The target was the flagellar FliJ protein from Vibrio.

Target sequence: MQKVIRIKYLVNQQEFYKKCTDKTNISQEIECINKKKQQMSREINMWSTESLRLDTEIVNPIIHSMLLHQESYESLLKDKVSQKLELEVELAGLEAIQKSLKKNFDMLGNRNKISVFKDNFKKNLDDTLSRQIYAESVRNTWDINNFSRKAKK

Starting minibinder sequence: MSKEERKELMEAIDKFDNIVLFFLRLLRIMARNAAKAKDPEEKKERKELVKRFWKMFDSIFDKGGKPLSLDEAKDKIKKLEKIIRDILKELKKQ

Predicted structure:
Amino acid sequence: MQKVIRIKYLVNQQEFYKKCTDKTNISQEIECINKKKQQMSREINMWSTESLRLDTEIVNPIIHSMLLHQESYESLLKDKVSQKLELEVELAGLEAIQKSLKKNFDMLGNRNKISVFKDNFKKNLDDTLSRQIYAESVRNTWDINNFSRKAKK
Amino acid sequence: MSKEERKELMEAIDKFDNIVLFFLRLLRIMARNAAKAKDPEEKKERKELVKRFWKMFDSIFDKGGKPLSLDEAKDKIKKLEKIIRDILKELKKQ
Repeated sequence: MQKVIRIKYLVNQQEFYKKCTDKTNISQEIECINKKKQQMSREINMWSTESLRLDTEIVNPIIHSMLLHQESYESLLKDKVSQKLELEVELAGLEAIQKSLKKNFDMLGNRNKISVFKDNFKKNLDDTLSRQIYAESVRNTWDINNFSRKAKK
Repeated sequence: MSKEERKELMEAIDKFDNIVLFFLRLLRIMARNAAKAKDPEEKKERKELVKRFWKMFDSIFDKGGKPLSLDEAKDKIKKLEKIIRDILKELKKQ
């Protein structure tokens, strides 16, 4: 019973870290889009200032085109923010499941301590096996979450 | 669409956006050079160059917020790189 709950906890943990990585990637995309939007705003401001010295027939169509381009940044930003919010909801759900599984695991561990008070050797063996399974699962989780060393950026 | 295809598309869009900003900065420099020109004929010629490069640039954009495909992004990057090479040549003459 406890081993099944432990396996479920580790599987849920793998999904949680995967979603965390996805959220980090989207946050970086949002930052990049905001930076480009800021750069475009500075360019629009510079062109607007130059309009005082230049033929408005030349400058106005150019400024209008830059404003249309900035609207595309805003639309893309809204899409990415929406995707990030969806990931945050999913992460909250996975975290709640994680807490529930840990609570159930701890309760079963306490019940086993009460019922097995004469078999210290048997208890020590069970603890050893649990540590070995956990150590292997932690290593496997680390390998999965490490994206592949090729995708590192 | 696969994760790898999505990444490649995002990288192409990023490159396109950076090239657009670079072109707009070059065009602003050319517009400033036109404003600074003292000879009326030279000033007129430089203004016509700004209009010409602007029209070339404008022809690359599709109006509206339609997302770019990977092939569209690559094609537009190629066209903009050609325009950038031409505007850099003209700026060197000025």

All structures and effects on binding were computed by a model that predicts and scores interfaces; none was measured.

## Step 1: D14N and D17N

The mutations D14N and D17N, in the binder's first helix, were together predicted to be harmless. Both aspartates had formed salt bridges with target K36. N14 only grazed target C32 and K36, while N17 hydrogen-bonded to target Y73, which may have offset the lost charge pairs. With no gain, the starting design was kept.

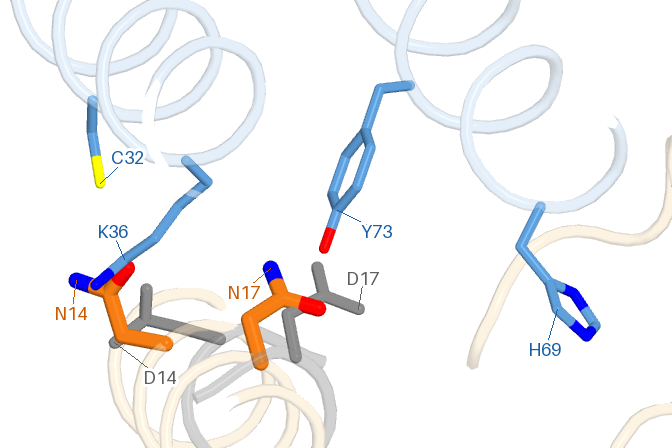
D14N and D17N near target C32, K36, H69 and Y73, with old side chains gray, new ones orange and target residues blue. Only one of the repeated predictions is pictured each time, with dashes for its possible hydrogen bonds; the description keeps to bonds found in a majority of the models.

## Step 2: R28H

R28H, farther along that helix, was inferior by the score and was discarded. Arginine had paired with target E43 and lain against M46 and W47. The histidine variant could not be placed reliably, so its contacts offered no explanation.

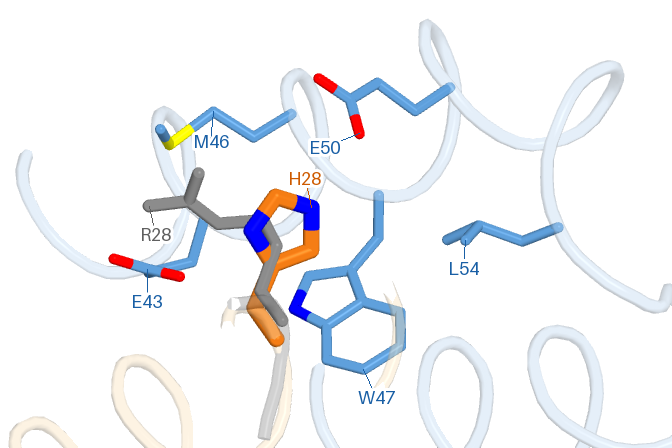
R28H with target E43, M46, W47, E50 and L54.

## Step 3: L24K

The first-helix mutation L24K was predicted to be harmful. Leucine had nestled against target M40, E43 and M66, whereas lysine left the binding arrangement uncertain. Burying a charge between methionines was probably costly, and leucine stayed.

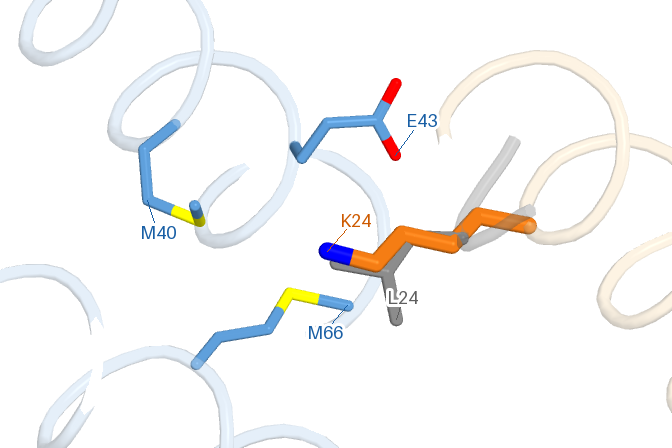
L24K beside target M40, E43 and M66.

## Step 4: K51R

In the second helix, K51R left the score essentially unchanged and was not adopted. Both long, positive side chains rested on target I58, apparently serving equally well.

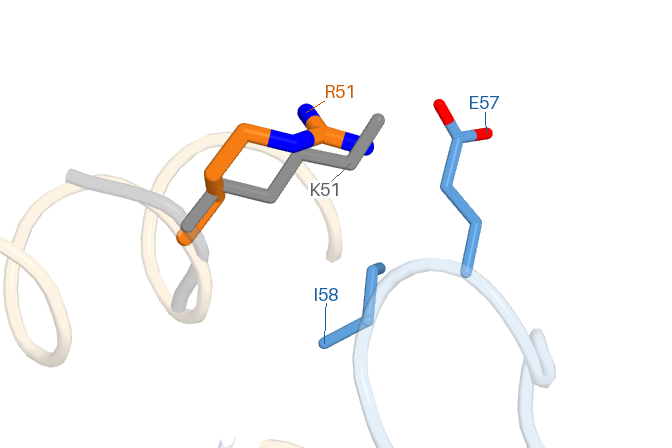
K51R near target E57 and I58.

## Step 5: R28L and R32L

Combining R28L and R32L in the first helix was predicted to be harmless. Salt bridges to target E43 and E50 disappeared, but the binder shifted, setting L28 against target M46, W47 and E50, and L32 against target E50 and L54. This packing, with a new salt bridge from binder K47 to target D55, may have compensated. Neither mutation was kept.

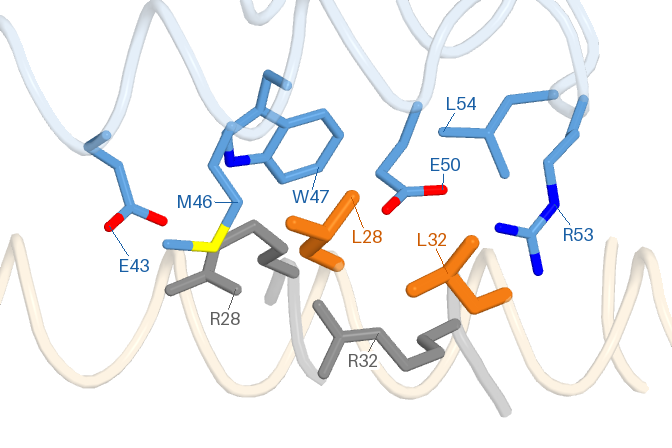
R28L and R32L with target E43, M46, W47, E50 and L54.

## Step 6: M10F and R28F

With M10F and R28F, both in the first helix, the binder was superior by the score and became the best design so far. Methionine had merely brushed target E29; in the shifted complex, F10 lay against target E29, C32 and I33. F28 gave up the salt bridge to target E43 but covered M46, W47, E50 and L54. The rings plausibly buried more nonpolar surface, although this step could not separate their contributions.

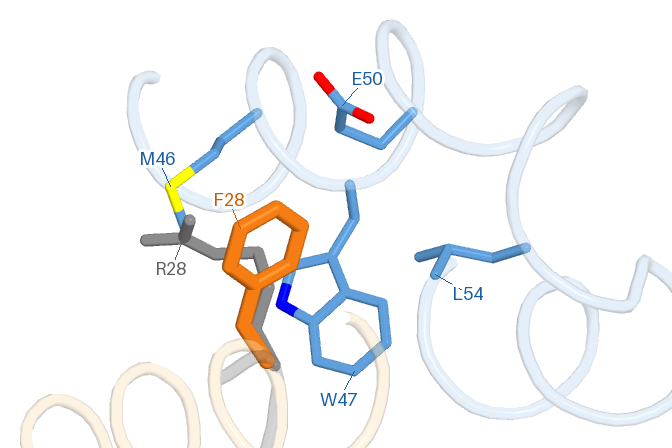
R28F near target M46, W47, E50 and L54, with the old binder laid onto the new pose.

## Step 7: F10Q

F10Q was predicted to be harmful to this new design and was rejected. Glutamine made no lasting contact where the ring had met target E29, C32 and I33, and the binder moved. This suggested that a hydrophobic side chain helped anchor that end of the helix.

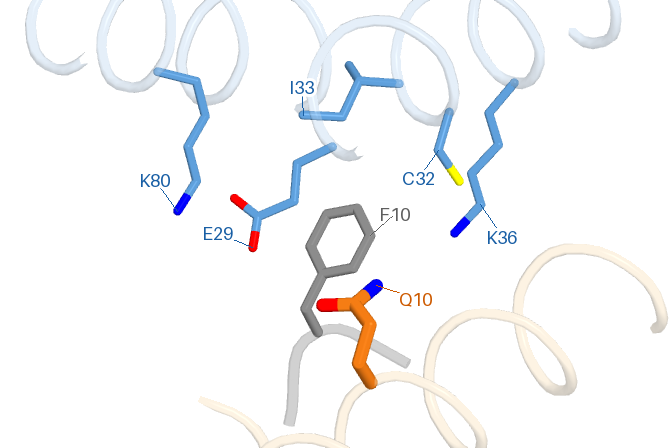
F10Q with target E29, C32, I33, K36 and K80.

## Step 8: D14M

D14M, one turn from binder F10, was predicted to be helpful and was carried forward. Aspartate's salt bridge with target K36 gave way to methionine packing against target C32 and K36, while binder D17 gained a hydrogen bond to target H69. Lysine has a hydrocarbon stem beneath its charged tip, so methionine may have extended the nonpolar patch begun by F10.

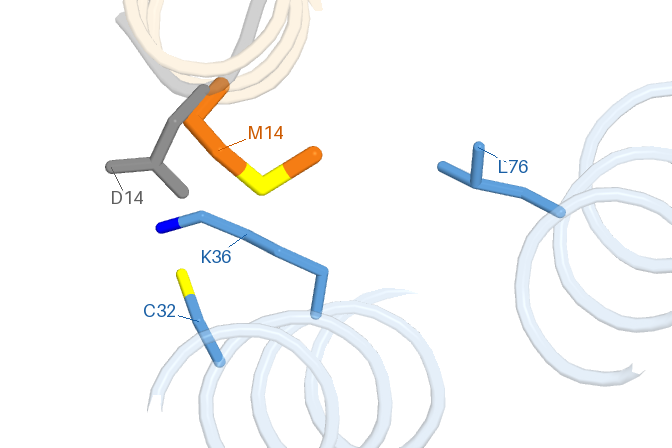
D14M beside target C32, K36 and L76.

## Step 9: L24F and K63G

L24F with the loop mutation K63G scored level with the best design so far, and neither was retained. F24 preserved leucine's contacts with target M40, E43 and M66 and added I62, suggesting room for a larger hydrophobic group. Binder position 63 only skimmed target L68 either way.

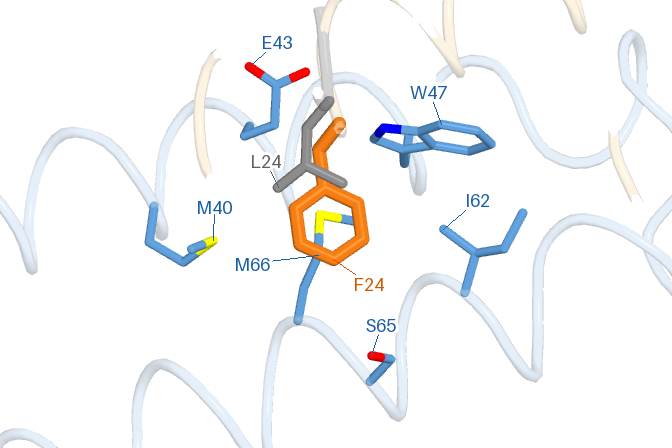
L24F among target M40, E43, I62 and M66.

## Step 10: L24F and F28R

Pairing L24F with the reversion F28R was predicted to be harmless. F24 touched target I62 and M66 and made a backbone hydrogen bond to W47, but left M40 and E43. R28 recovered its salt bridge to target E43 while losing L54. These exchanges seemed to balance, and the pair was set aside.

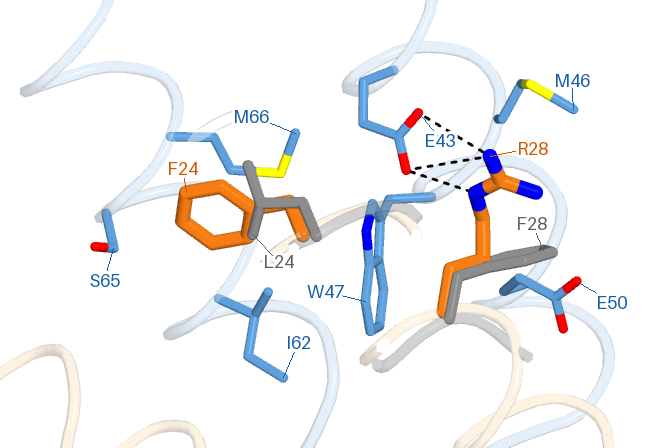
L24F and F28R with target E43, M46, W47, I62 and M66.

## Step 11: F28R

On its own, F28R made little difference to the score, so phenylalanine remained. Arginine lost target L54 but still lay along M46, W47 and E50 and paired with E43, while binder R32 regained its salt bridge to target E50. By inference, the gain in step 6 owed more to M10F than to R28F.

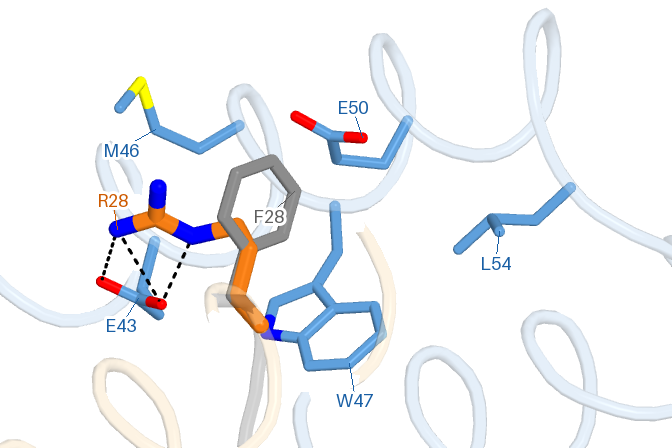
F28R near target E43, M46, W47, E50 and L54.

## Step 12: W54H

The second-helix mutation W54H was predicted to be harmless but was not taken up. Tryptophan had leaned on target I62 and S65; histidine met target P61 and I62 and hydrogen-bonded to S65. That polar bond perhaps made up for the smaller ring.

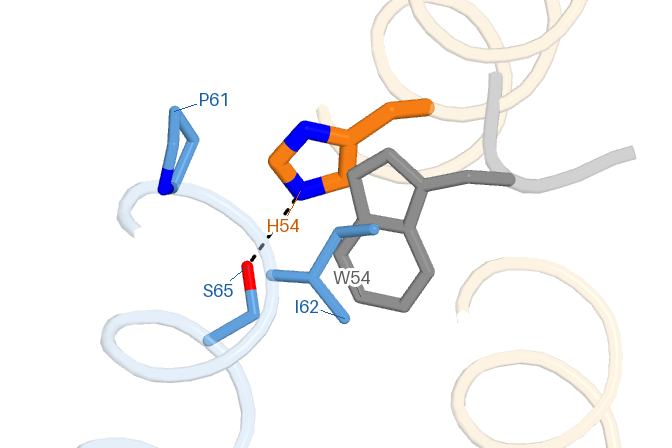
W54H beside target P61, I62 and S65.

## Step 13: N18D and K63G

N18D in the first helix, together with K63G, was neither superior nor inferior by the score, and both were dropped. A hydrogen bond from position 18 to target K36 became a salt bridge, while position 63 still hardly reached target L68. The cost of stripping water from a charge may have cancelled the added attraction.

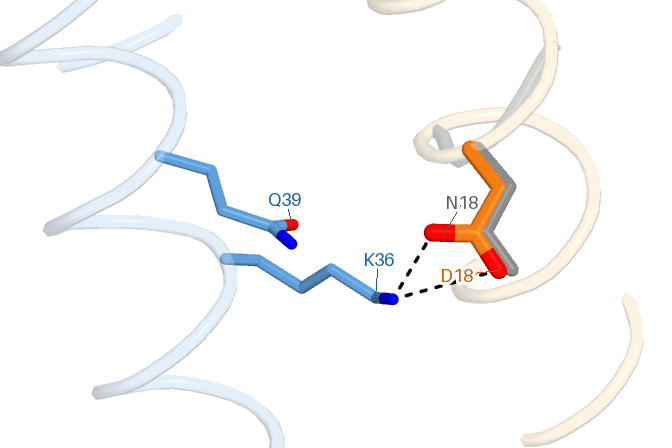
N18D near target K36 and Q39.

## Step 14: W54H and S59K

Two second-helix mutations, W54H and S59K, were jointly predicted to be harmless and were not kept. Histidine again replaced tryptophan's packing on target S65 with a hydrogen bond and touched P61 and I62. Neither serine nor lysine at binder position 59 engaged the target consistently.

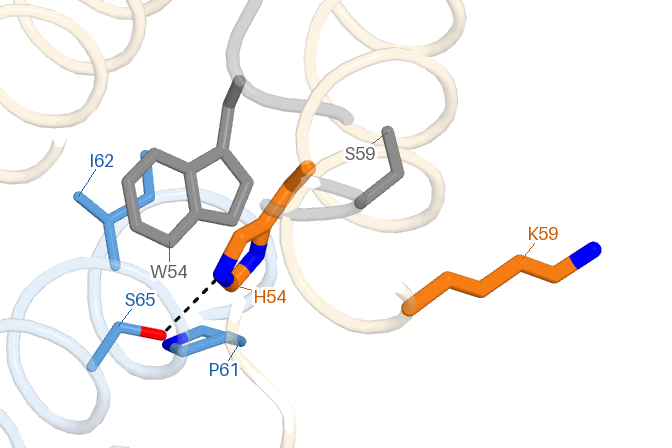
W54H and S59K with target P61, I62 and S65.

## Step 15: L21I and K63G

The score held steady with first-helix L21I plus K63G, so the design stayed as it was. Leucine had contacted target Q39 and M40, whereas isoleucine contacted Q39 and E43, apparently an even trade between similar side chains. Position 63 remained at the fringe of target L68.

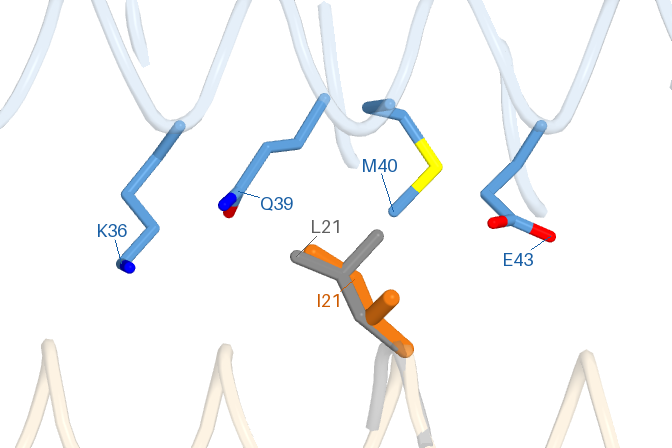
L21I near target K36, Q39, M40 and E43.

## Step 16: F10K and K63L

F10K combined with K63L was predicted to be very harmful and was rejected. F10 had packed against target E29, C32, I33 and K80, but lysine found no stable partner. The binder shifted, and although L63 reached target H69, binder M14 lost target C32 and binder K3 lost its salt bridge to target D22. Given step 7, removing the ring was the likelier cause, though K63L was never tested alone.

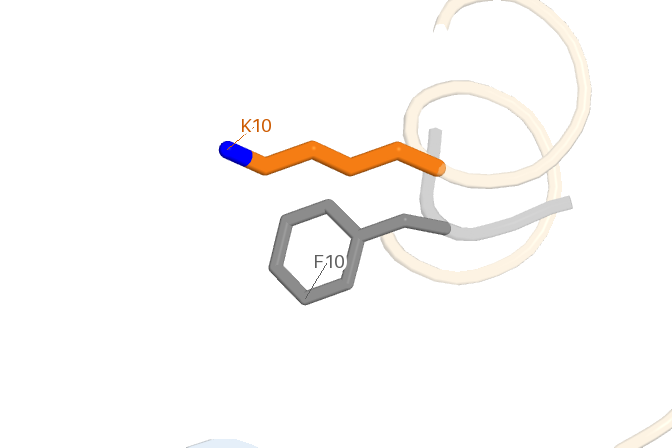
F10K, with the old binder laid onto the new pose and no target residue close enough to draw.

## Step 17: A31S

A31S, in the first helix, was predicted to be harmless and was not adopted. Alanine and serine both fitted against target W47 and L54, suggesting that either small side chain suited the site.

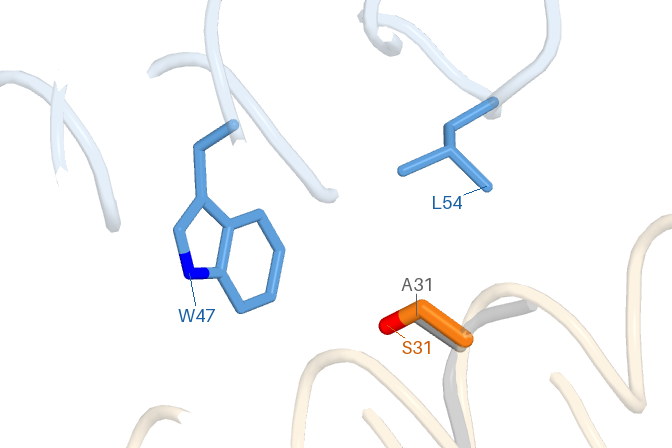
A31S beside target W47 and L54.

## The final design

The best design overall came from step 8 and carried M10F, D14M and R28F. It was far superior to the start by the score, and its interface was predicted with confidence.

Final sequence: MSKEERKELFEAIMKFDNIVLFFLRLLFIMARNAAKAKDPEEKKERKELVKRFWKMFDSIFDKGGKPLSLDEAKDKIKKLEKIIRDILKELKKQ

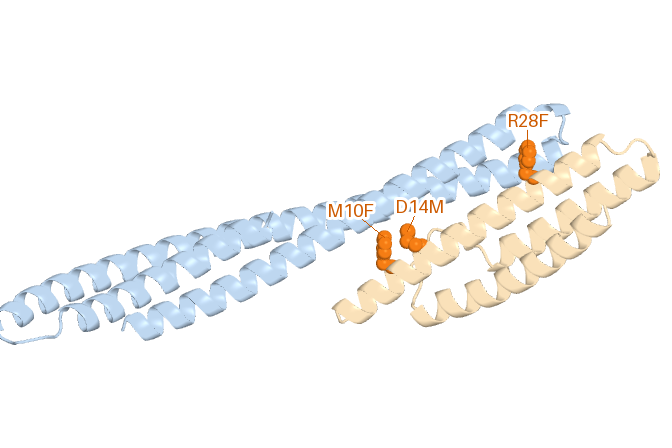
The final complex, with the target pale blue, the binder pale orange and the M10F, D14M and R28F side chains as orange spheres.

Above all, the predictions favored hydrophobic side chains early in the binder's first helix: phenylalanine at position 10 against target E29, C32, I33 and K80, and methionine at 14 against target C32 and K36. Farther along, they accepted leucine or isoleucine at 21 beside target Q39, and leucine or phenylalanine at 24 beside target M66. Position 28 could cover target M46 and W47 with phenylalanine, arginine or, alongside R32L, leucine.

Around this core, binder D17, N18, R25 and K47 supplied polar contacts, and either tryptophan or histidine at 54 served against target I62 and S65. Individual salt bridges often appeared replaceable, and adding one at 18 brought no predicted gain. The choices to avoid, according to the predictions, were glutamine and probably lysine at 10, lysine at 24 and histidine at 28.